A binder for this site on the BrnT family toxin from Luteibacter faces a mixed chemical problem. Aromatic and aliphatic side chains lie among acidic groups and exposed backbone, so covering the greasy surface risks burying polar atoms without partners. The binder is a nanobody of 124 residues. All structures here are computed, and every change in binding is a model's judgment of the interface, not a measurement.

Target sequence: MTGPRFEWDDEKARKNLSKHGITFTSAAEVFKDAWVLEEPDDRDYSEHRHIAIGVANRQTLFVVFTPRGESIRLISARKAARHEFTRYWNNRLLHA

Starting nanobody: QVQLVESGGGLVQPGGSLRLSCAASGFTSSLYAMAWFRQAPGKEREGVSWLKVLFGVTTYVDSVKDRFTISRHNANNTVYLQMNMLKPEDTAIYYCAALREFRTTIPRENYDYWGQGTQVTVSS

Predicted starting complex, target first:
Amino acid sequence: MTGPRFEWDDEKARKNLSKHGITFTSAAEVFKDAWVLEEPDDRDYSEHRHIAIGVANRQTLFVVFTPRGESIRLISARKAARHEFTRYWNNRLLHA
Amino acid sequence: QVQLVESGGGLVQPGGSLRLSCAASGFTSSLYAMAWFRQAPGKEREGVSWLKVLFGVTTYVDSVKDRFTISRHNANNTVYLQMNMLKPEDTAIYYCAALREFRTTIPRENYDYWGQGTQVTVSS
């Protein structure tokens, strides 16, 4: 009841788990991180795709999503690359 | 037309309490975040407390942690800041801000909507 609904394509979720070891249910927890970085996806300049870099289950994750009204559609999730990890933690230390 | 209106500021003695309110109107959809910022004379506007509205996640700057509480009334888009154990250092104009888009909620520069501010003065 509280918080937005998360949605995804089940086949993509299974492929993501196989490829990256990250379930979409765990990836959704990134949005509960108060320090999450969120922005439009640079790789697509489209306002339809966004990225989130945040911590879930003691891992810093990189999550691609599309806002869908009051829902969030998850597209992919993986561990943050070194640059993404550094960007997240630098922002957190600067503003904490 | 989107509006944020703060109220509840005033003069209080050290150790006292105040409750700020921010009434948000004119929004056609849920806000992503609302936050309180403050600006003391001669200083930059700094974050105080943040609420990710959709997720119910709250965050506080360390200097106010355990003294201030941000909360929301679900029925009327009103956000509150309960300020307890006030110190002279808390003297500032307090601003309510809102963010509609999915962006990082902490930086001041990501907030699109701002109230006019309410003065809080804690006299020693």
């Amino acid at each position: 009841m509280t918080g937005p609904r998360f949605e995804w394509d089940d086949e993509k979720a299974r492929k993501n788990l196989s490829k990256h070891g990250i379930t979409f249910t765990s990836a959704a927890e990134v949005f509960k991180d108060a320090w999450v970085l969120e922005e439009p996806d640079d790789r697509d300049y489209s306002e339809h795709r966004h990225i989130a870099i945040g911590v879930a289950n003691r891992q810093t994750l990189f999550v691609v999503f599309t806002p869908r009204g009051e829902s969030i559609r998850l597209i992919s999730a993986r561990k943050a690359a070194r640059h993404e990890f550094t960007r997240y933690w630098n922002n957190r230390l600067l503003h904490a | 037309q989107v509006q944020l209106v703060e109220s509840g500021g005033g003069l209080v003695q050290p150790g006292g309490s105040l409750r700020l309110s921010c009434a948000a109107s004119g929004f056609t959809s849920s806000l992503y975040a609302m936050a309180w910022f403050r600006q003391a004379p001669g200083k930059e506007r700094e974050g105080v407390s943040w609420l990710k509205v959709l997720f119910g996640v709250t965050t506080y700057v360390d200097s106010v942690k355990d003294r201030f509480t941000i909360s929301r009334h679900n029925a009327n888009n009103t956000v509150y800041l309960q300020m307890n154990m006030l110190k002279p250092e808390d003297t500032a104009i307090y601003y309510c801000a809102a963010l509609r888009e999915f962006r990082t909620t902490i930086p001041r520069e990501n907030y699109d909507y701002w109230g006019q501010g309410t003065q809080v003065t804690v006299s020693s």

Numbering runs sequentially along each chain rather than by an antibody scheme. Mutations always refer to the binder, and each design is made from and compared with the baseline, the best design so far. At the start, the binder's CDR1 loop meets target Glu38 and Glu70, CDR2 covers target Pro4 and the stretch around Phe31, and CDR3 reaches from target Phe65 to His95.

## Design 1: position 106

Introduce p.Ile106Glu and what you get is a steep decline in predicted binding. In CDR3, Ile106 rests against target Trp35 and His95, whereas the glutamate variant has no reliable docked pose. A carboxylate is costly to strip of water and probably suits these rings poorly. The starting design remains the baseline.

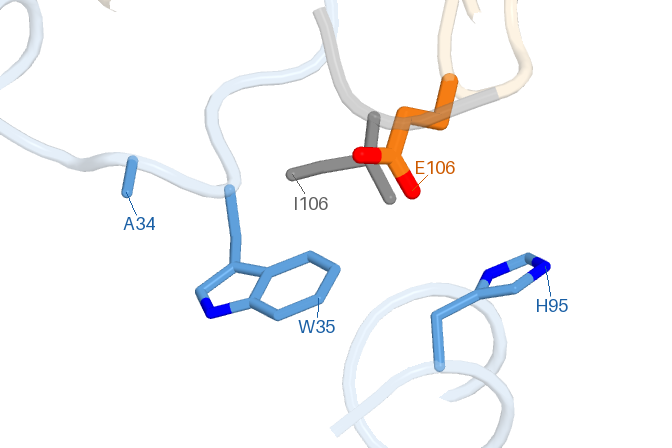
The p.Ile106Glu site beside target Trp35 and His95, with the old side chain gray, the new one orange and target residues blue. Here and below, any dashes link polar atoms that lie close in one sampled model; the discussion ignores those that don't recur across predictions.

## Design 2: position 107

Here the binder carries p.Pro107Leu, and it is predicted to outperform the baseline. This CDR3 proline has no stable contact, while leucine grazes target Asn91 and His95. Its longer nonpolar side chain may cover a little more of the target's helix, though so light a touch is only a partial explanation. Leu107 is carried forward.

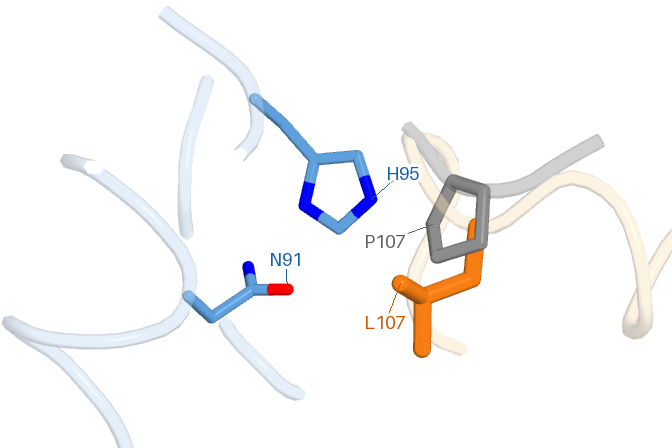
The p.Pro107Leu site with target Asn91 and His95.

## Design 3: positions 52, 55, 102 and 108

Together, p.Lys52Arg, p.Phe55Glu, p.Phe102Arg and p.Arg108Pro are expected to improve binding. In CDR2, Arg52 keeps lysine's hydrogen bond to the backbone of target Phe31 and adds one to that of Asp33. Glu55 retains target Pro4 but gives up phenylalanine's contacts with Phe6, Phe31 and Ile72, and sits near the like charge of Glu38.

In CDR3, Arg102 loses target Ile72, still lies against Phe65 and Pro67, and forms a salt bridge with Glu38. Position 108 has no lasting contact before or after. The new polar bonds plausibly outweigh the lost packing, but no single mutation can take the credit. All four enter the baseline.

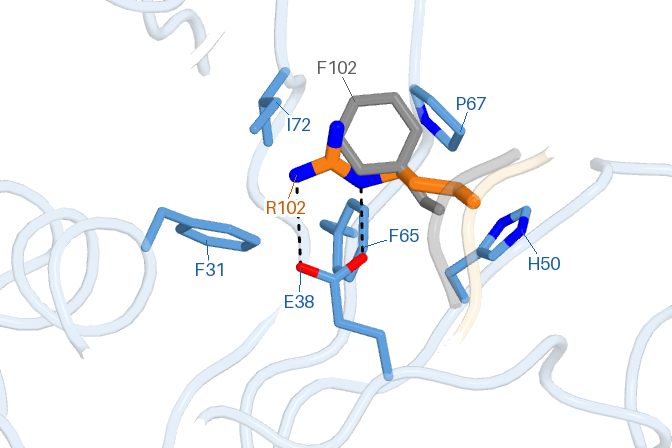
The p.Phe102Arg site with target Glu38, Phe65, Pro67 and Ile72.

## Design 4: position 107

According to the prediction, p.Leu107Asn makes the binder worse at holding the target. In the baseline, Leu107 leans on target His95, and asparagine loses that contact. A polar amide probably prefers water to the face of the ring. Binder Thr59 gains a hydrogen bond to the backbone of target Ala34, but leucine is retained.

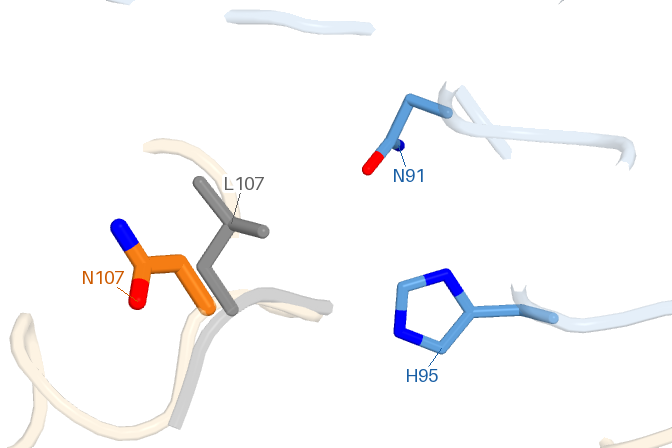
The p.Leu107Asn site with target Asn91 and His95.

## Design 5: position 52

The p.Arg52Gly variant is assessed next, and its predicted binding is far weaker than the baseline's. Arginine donates hydrogen bonds to the backbone of target Phe31 and Asp33. Glycine has no side chain to supply them, and the model finds no convincing complex, which suggests that these bonds help anchor CDR2. Arg52 stays.

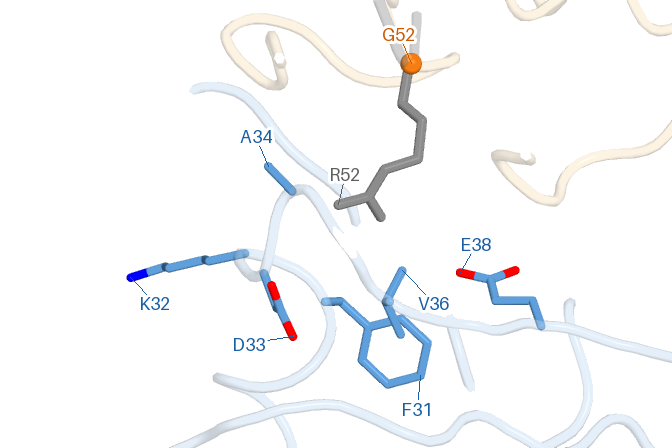
The p.Arg52Gly variant overlaid on the baseline pose, near target Phe31, Asp33 and Glu38.

## Design 6: position 104

Introduce p.Thr104Met and predicted binding falls sharply. Thr104 in CDR3 touches target Leu37, pairs backbone to backbone with Glu38, and makes a further hydrogen bond to that residue's backbone. Methionine keeps the first two interactions but loses the last, and binder Leu107 slips off target His95. A long side chain without a hydrogen-bond donor may fit poorly beside this strand, despite contacts gained by binder Tyr32 and Thr59. The baseline stands.

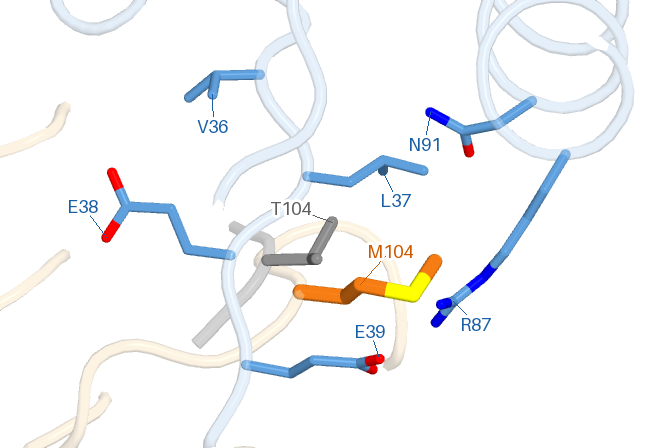
The p.Thr104Met site with target Leu37, Glu38 and Asn91.

## Design 7: position 106

This binder carries p.Ile106Pro, which outperforms the baseline in the model. Isoleucine here contacts target Trp35, Asn91 and His95; proline keeps the two rings, and binder Thr59 gains a hydrogen bond to the backbone of target Ala34. Proline packs well against aromatic faces and restricts its own backbone, so it may hold CDR3 in a suitable shape. Pro106 joins the baseline.

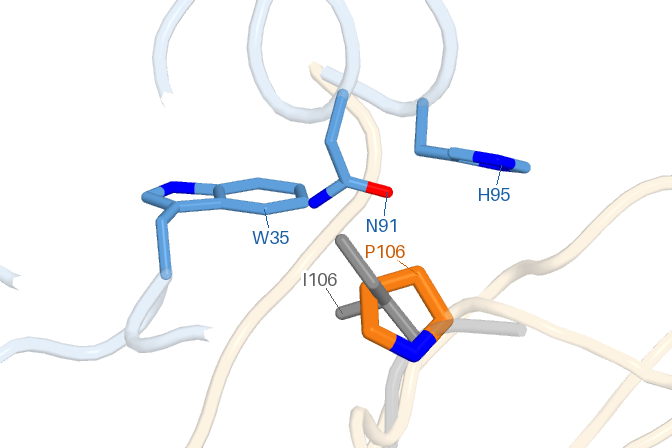
The p.Ile106Pro site with target Trp35, Asn91 and His95.

## Design 8: position 102

The reversion p.Arg102Phe is expected to weaken binding greatly. The salt bridge to target Glu38 disappears and the binder shifts, leaving phenylalanine against Glu38, Glu39, Pro40 and His50 instead of Phe65 and Pro67. Binder Arg52 also loses its bond to target Asp33. Phenylalanine served in the starting design, but with binder Glu55 now near target Glu38, a positive charge may matter more. Arg102 is kept.

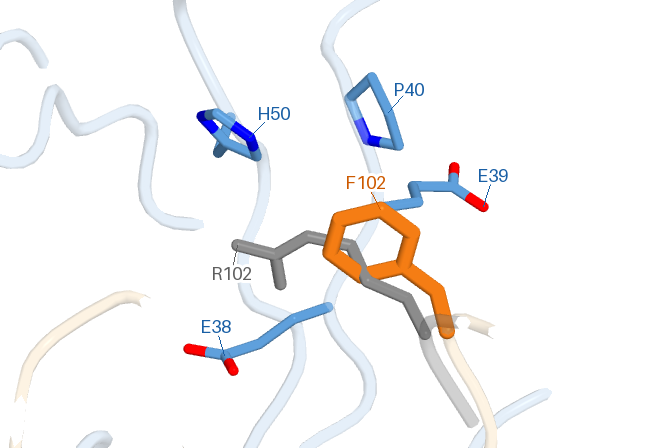
The p.Arg102Phe site with target Glu38, Glu39, Pro40 and His50, the old binder overlaid on the new pose.

## Design 9: positions 54, 57, 102 and 107

According to the prediction, p.Leu54Asp, p.Val57Leu, p.Arg102Phe and p.Leu107Gly make the binder much worse at holding the target. No dependable pose emerges. In the baseline, Leu54 covers target Gly3, Pro4 and Glu70, Val57 meets Lys32 and Ala34, and Leu107 meets His95. Aspartate could repel target Glu70, but the change at binder position 102 is damaging even alone, so the other effects are unresolved. None is adopted.

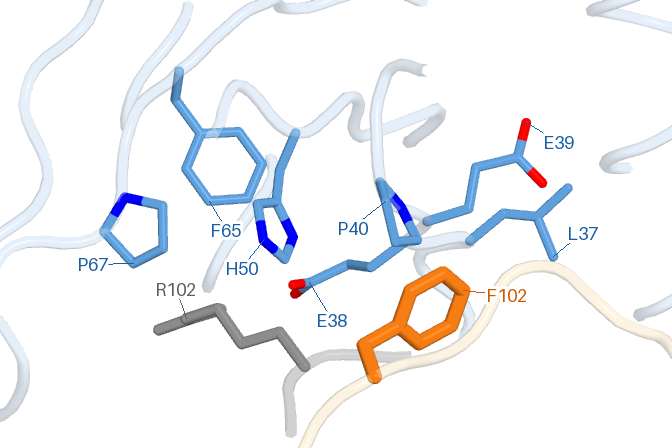
The p.Arg102Phe site overlaid on the baseline pose, with target Glu38, Phe65 and Pro67.

## Design 10: positions 54, 55, 102 and 106

For the variant combining p.Leu54Met, p.Glu55Phe, p.Arg102Phe and p.Pro106Gly, computed binding is far weaker than the baseline's. The two phenylalanines recover nonpolar contacts, including target Ile72, but the salt bridge from position 102 is gone. Met54 keeps only target Pro4, and Gly106 leaves Trp35 and merely brushes His95. The restored aromatic packing apparently cannot offset the combined losses, and the baseline is unchanged.

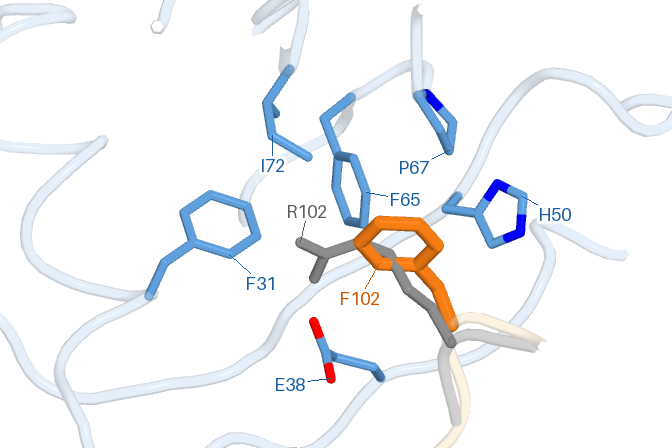
The p.Arg102Phe site with target His50, Phe65, Pro67 and Ile72.

## Design 11: positions 32, 52, 59 and 103

Introduce p.Tyr32Phe, p.Arg52Leu, p.Thr59Ile and p.Arg103Lys, and the result is a large predicted decline. The model cannot place this binder with confidence. The first three mutations remove polar groups: Tyr32 bonds to target Glu38, Arg52 to the backbone around Phe31 and by now also to Glu38, and Thr59 to the backbone of Ala34. Arg103 only skims target Glu38 and Pro40. The lost bonds are a likely collective cause, and the set is discarded.

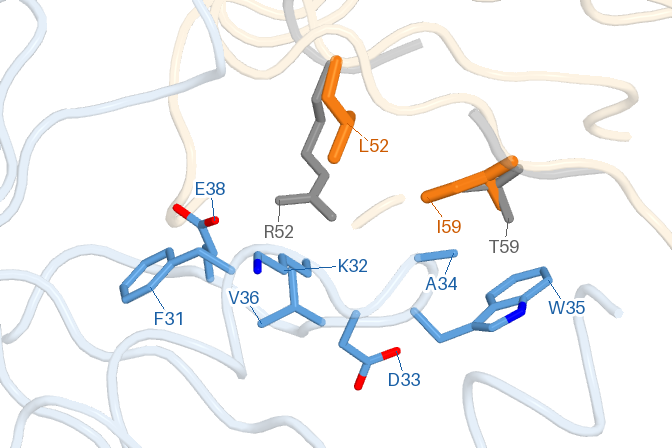
The p.Arg52Leu and p.Thr59Ile sites overlaid on the baseline pose, with target Phe31, Asp33, Ala34 and Glu38.

## Design 12: position 106

With p.Pro106Gly alone, the binder is predicted to underperform the baseline by a wide margin. Packing on target Trp35 and His95 gives way to a backbone hydrogen bond with Ala34 in a shifted pose. Binder Trp50 also leaves target Trp35. Glycine offers neither nonpolar surface nor rigidity, and either lack could unsettle the loop. Proline remains.

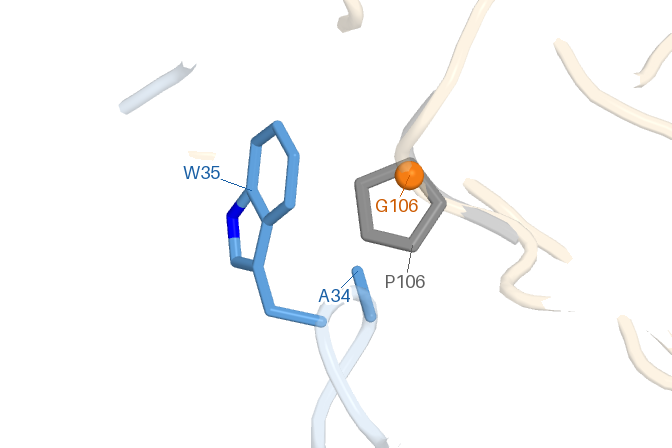
The p.Pro106Gly site with target Ala34 and Trp35, the old binder overlaid on the new pose.

## Design 13: positions 32, 52, 54 and 104

The combination of p.Tyr32Val, p.Arg52Leu, p.Leu54Phe and p.Thr104Ser is expected to weaken binding severely. No credible pose is found. Valine and leucine cannot reproduce the bonds of Tyr32 and Arg52 to target Glu38, while phenylalanine adds bulk where Leu54 meets target Pro4, and serine trims the methyl group from Thr104 beside target Leu37. Losing Arg52 could suffice, judging from design 5. The baseline is retained.

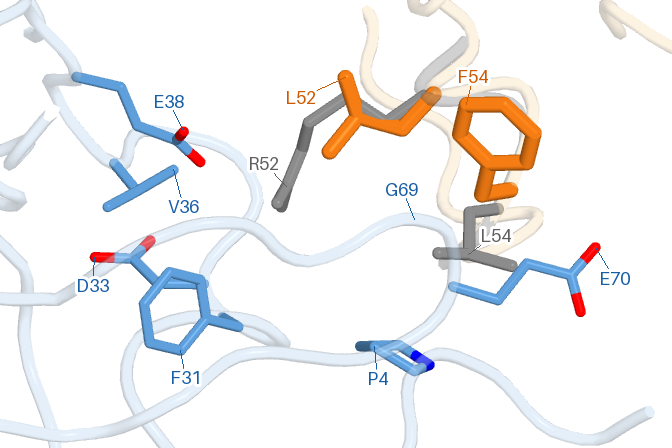
The p.Arg52Leu and p.Leu54Phe sites overlaid on the baseline pose, with target Pro4, Phe31, Glu38 and Glu70.

## Design 14: position 107

According to the prediction, p.Leu107Met leaves the binder about as good at holding the target. Leucine lies against target His95, and methionine lightly touches Asn91 and His95. This peripheral position seems to accept either flexible nonpolar side chain. Leu107 stays in the baseline.

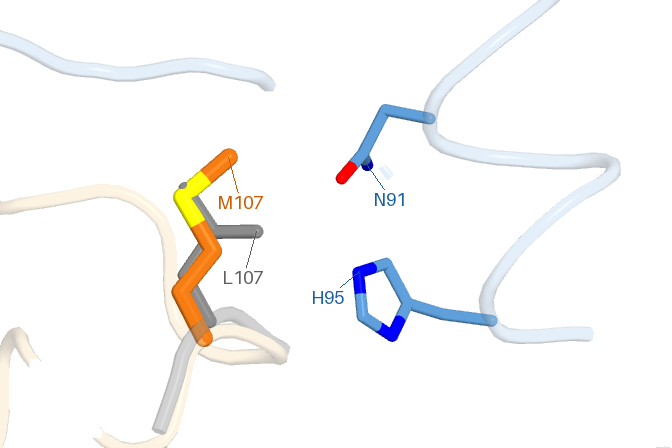
The p.Leu107Met site with target Asn91 and His95.

## Design 15: position 104

The p.Thr104Asn variant has stronger predicted binding than the baseline. Asparagine preserves the backbone pairing with target Glu38, gives up threonine's additional bond and its contact with Leu37, and hydrogen-bonds to target Asn91. Binder Tyr32 and Arg52 gain packing on target Glu38 and Val36, respectively. Methionine loses the same threonine bond, so the difference may be that a compact amide finds a new partner. Asn104 is carried forward.

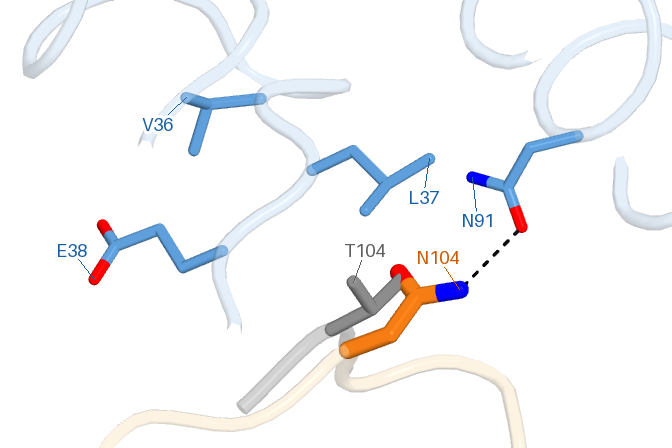
The p.Thr104Asn site with target Leu37, Glu38 and Asn91.

## Design 16: position 102

Introduce p.Arg102Leu and what you get is a major drop in predicted binding. Arginine both lies along target Phe65 and Pro67 and pairs with Glu38, while the leucine variant has no well-defined pose. As with phenylalanine, nonpolar surface alone appears insufficient in this background. Arg102 is retained.

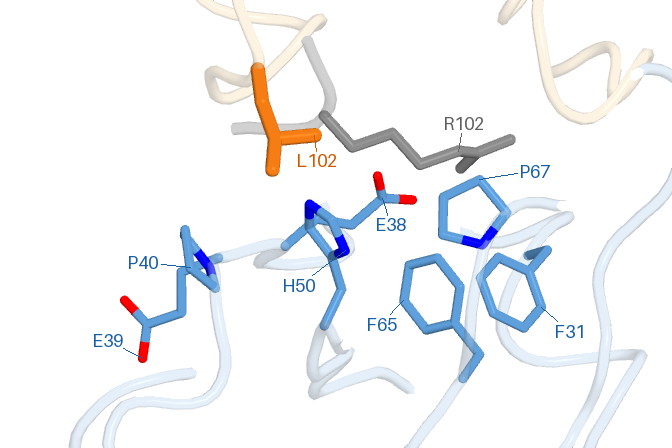
The p.Arg102Leu site with target Glu38, Phe65 and Pro67.

## Design 17: position 54

Here the binder carries p.Leu54Ser, which underperforms the baseline in the model. In CDR2, leucine spans target Gly3, Pro4 and Glu70, whereas serine scarcely reaches the first two. The small polar side chain probably leaves this patch uncovered. Leu54 stays.

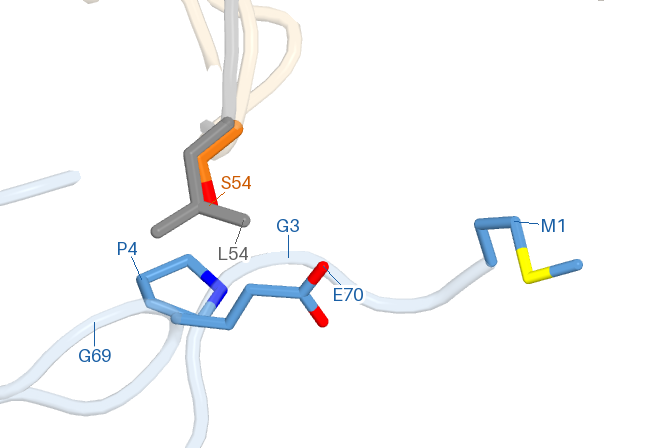
The p.Leu54Ser site with target Gly3, Pro4 and Glu70.

## Design 18: positions 50, 54, 55 and 106

Together, p.Trp50Thr, p.Leu54Asn, p.Glu55His and p.Pro106Ser are expected to weaken binding greatly. The binder has no trustworthy placement. Small polar residues replace Trp50 and Pro106, both partners of target Trp35, and Leu54 beside target Pro4. Histidine removes the charge of Glu55 near target Glu38, but any benefit is hidden, probably by the lost packing. None of these is kept.

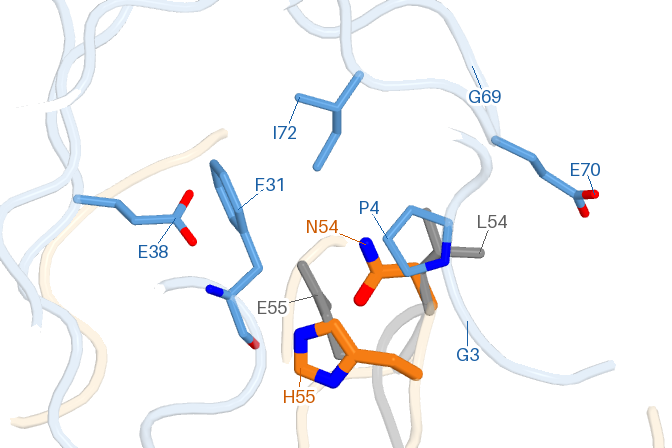
The p.Leu54Asn and p.Glu55His sites overlaid on the baseline pose, with target Pro4, Glu38 and Glu70.

## What the target asks of a binder

The best overall is design 15, with a confidently modelled interface and far better predicted binding than the start. It carries p.Lys52Arg, p.Phe55Glu, p.Phe102Arg, p.Thr104Asn, p.Ile106Pro, p.Pro107Leu and p.Arg108Pro.

Final nanobody: QVQLVESGGGLVQPGGSLRLSCAASGFTSSLYAMAWFRQAPGKEREGVSWLRVLEGVTTYVDSVKDRFTISRHNANNTVYLQMNMLKPEDTAIYYCAALRERRNTPLPENYDYWGQGTQVTVSS

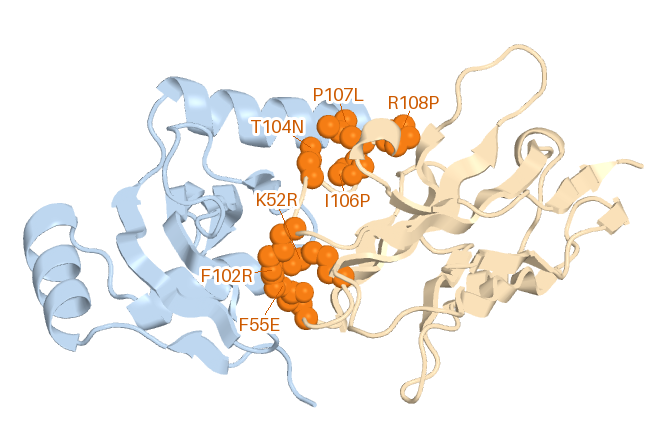
The final complex, with the target pale blue, the binder pale orange and side chains that differ from the start as orange spheres.

The predictions favor a polar center organized around target Glu38. Binder Arg52 and Arg102 both form salt bridges to it, the former also bonding to the backbone of target Phe31 and Asp33, the latter lying along Phe65 and Pro67. Binder Tyr32 adds a hydrogen bond to that glutamate, and Asn104 pairs with its backbone while reaching target Asn91.

Around this center they favor nonpolar cover: Leu54 over target Pro4, a rigid Pro106 against target Trp35 and His95, and leucine or methionine at 107. Binder Trp50, Val57 and Thr59 contact the target around Ala34 and Trp35 but, like Tyr32, Glu55 and Pro108, are never tested alone. In this setting, the predictions argue against removing either anchoring arginine, placing methionine at 104, using glutamate or glycine at 106, or putting small polar side chains at 54 and 107.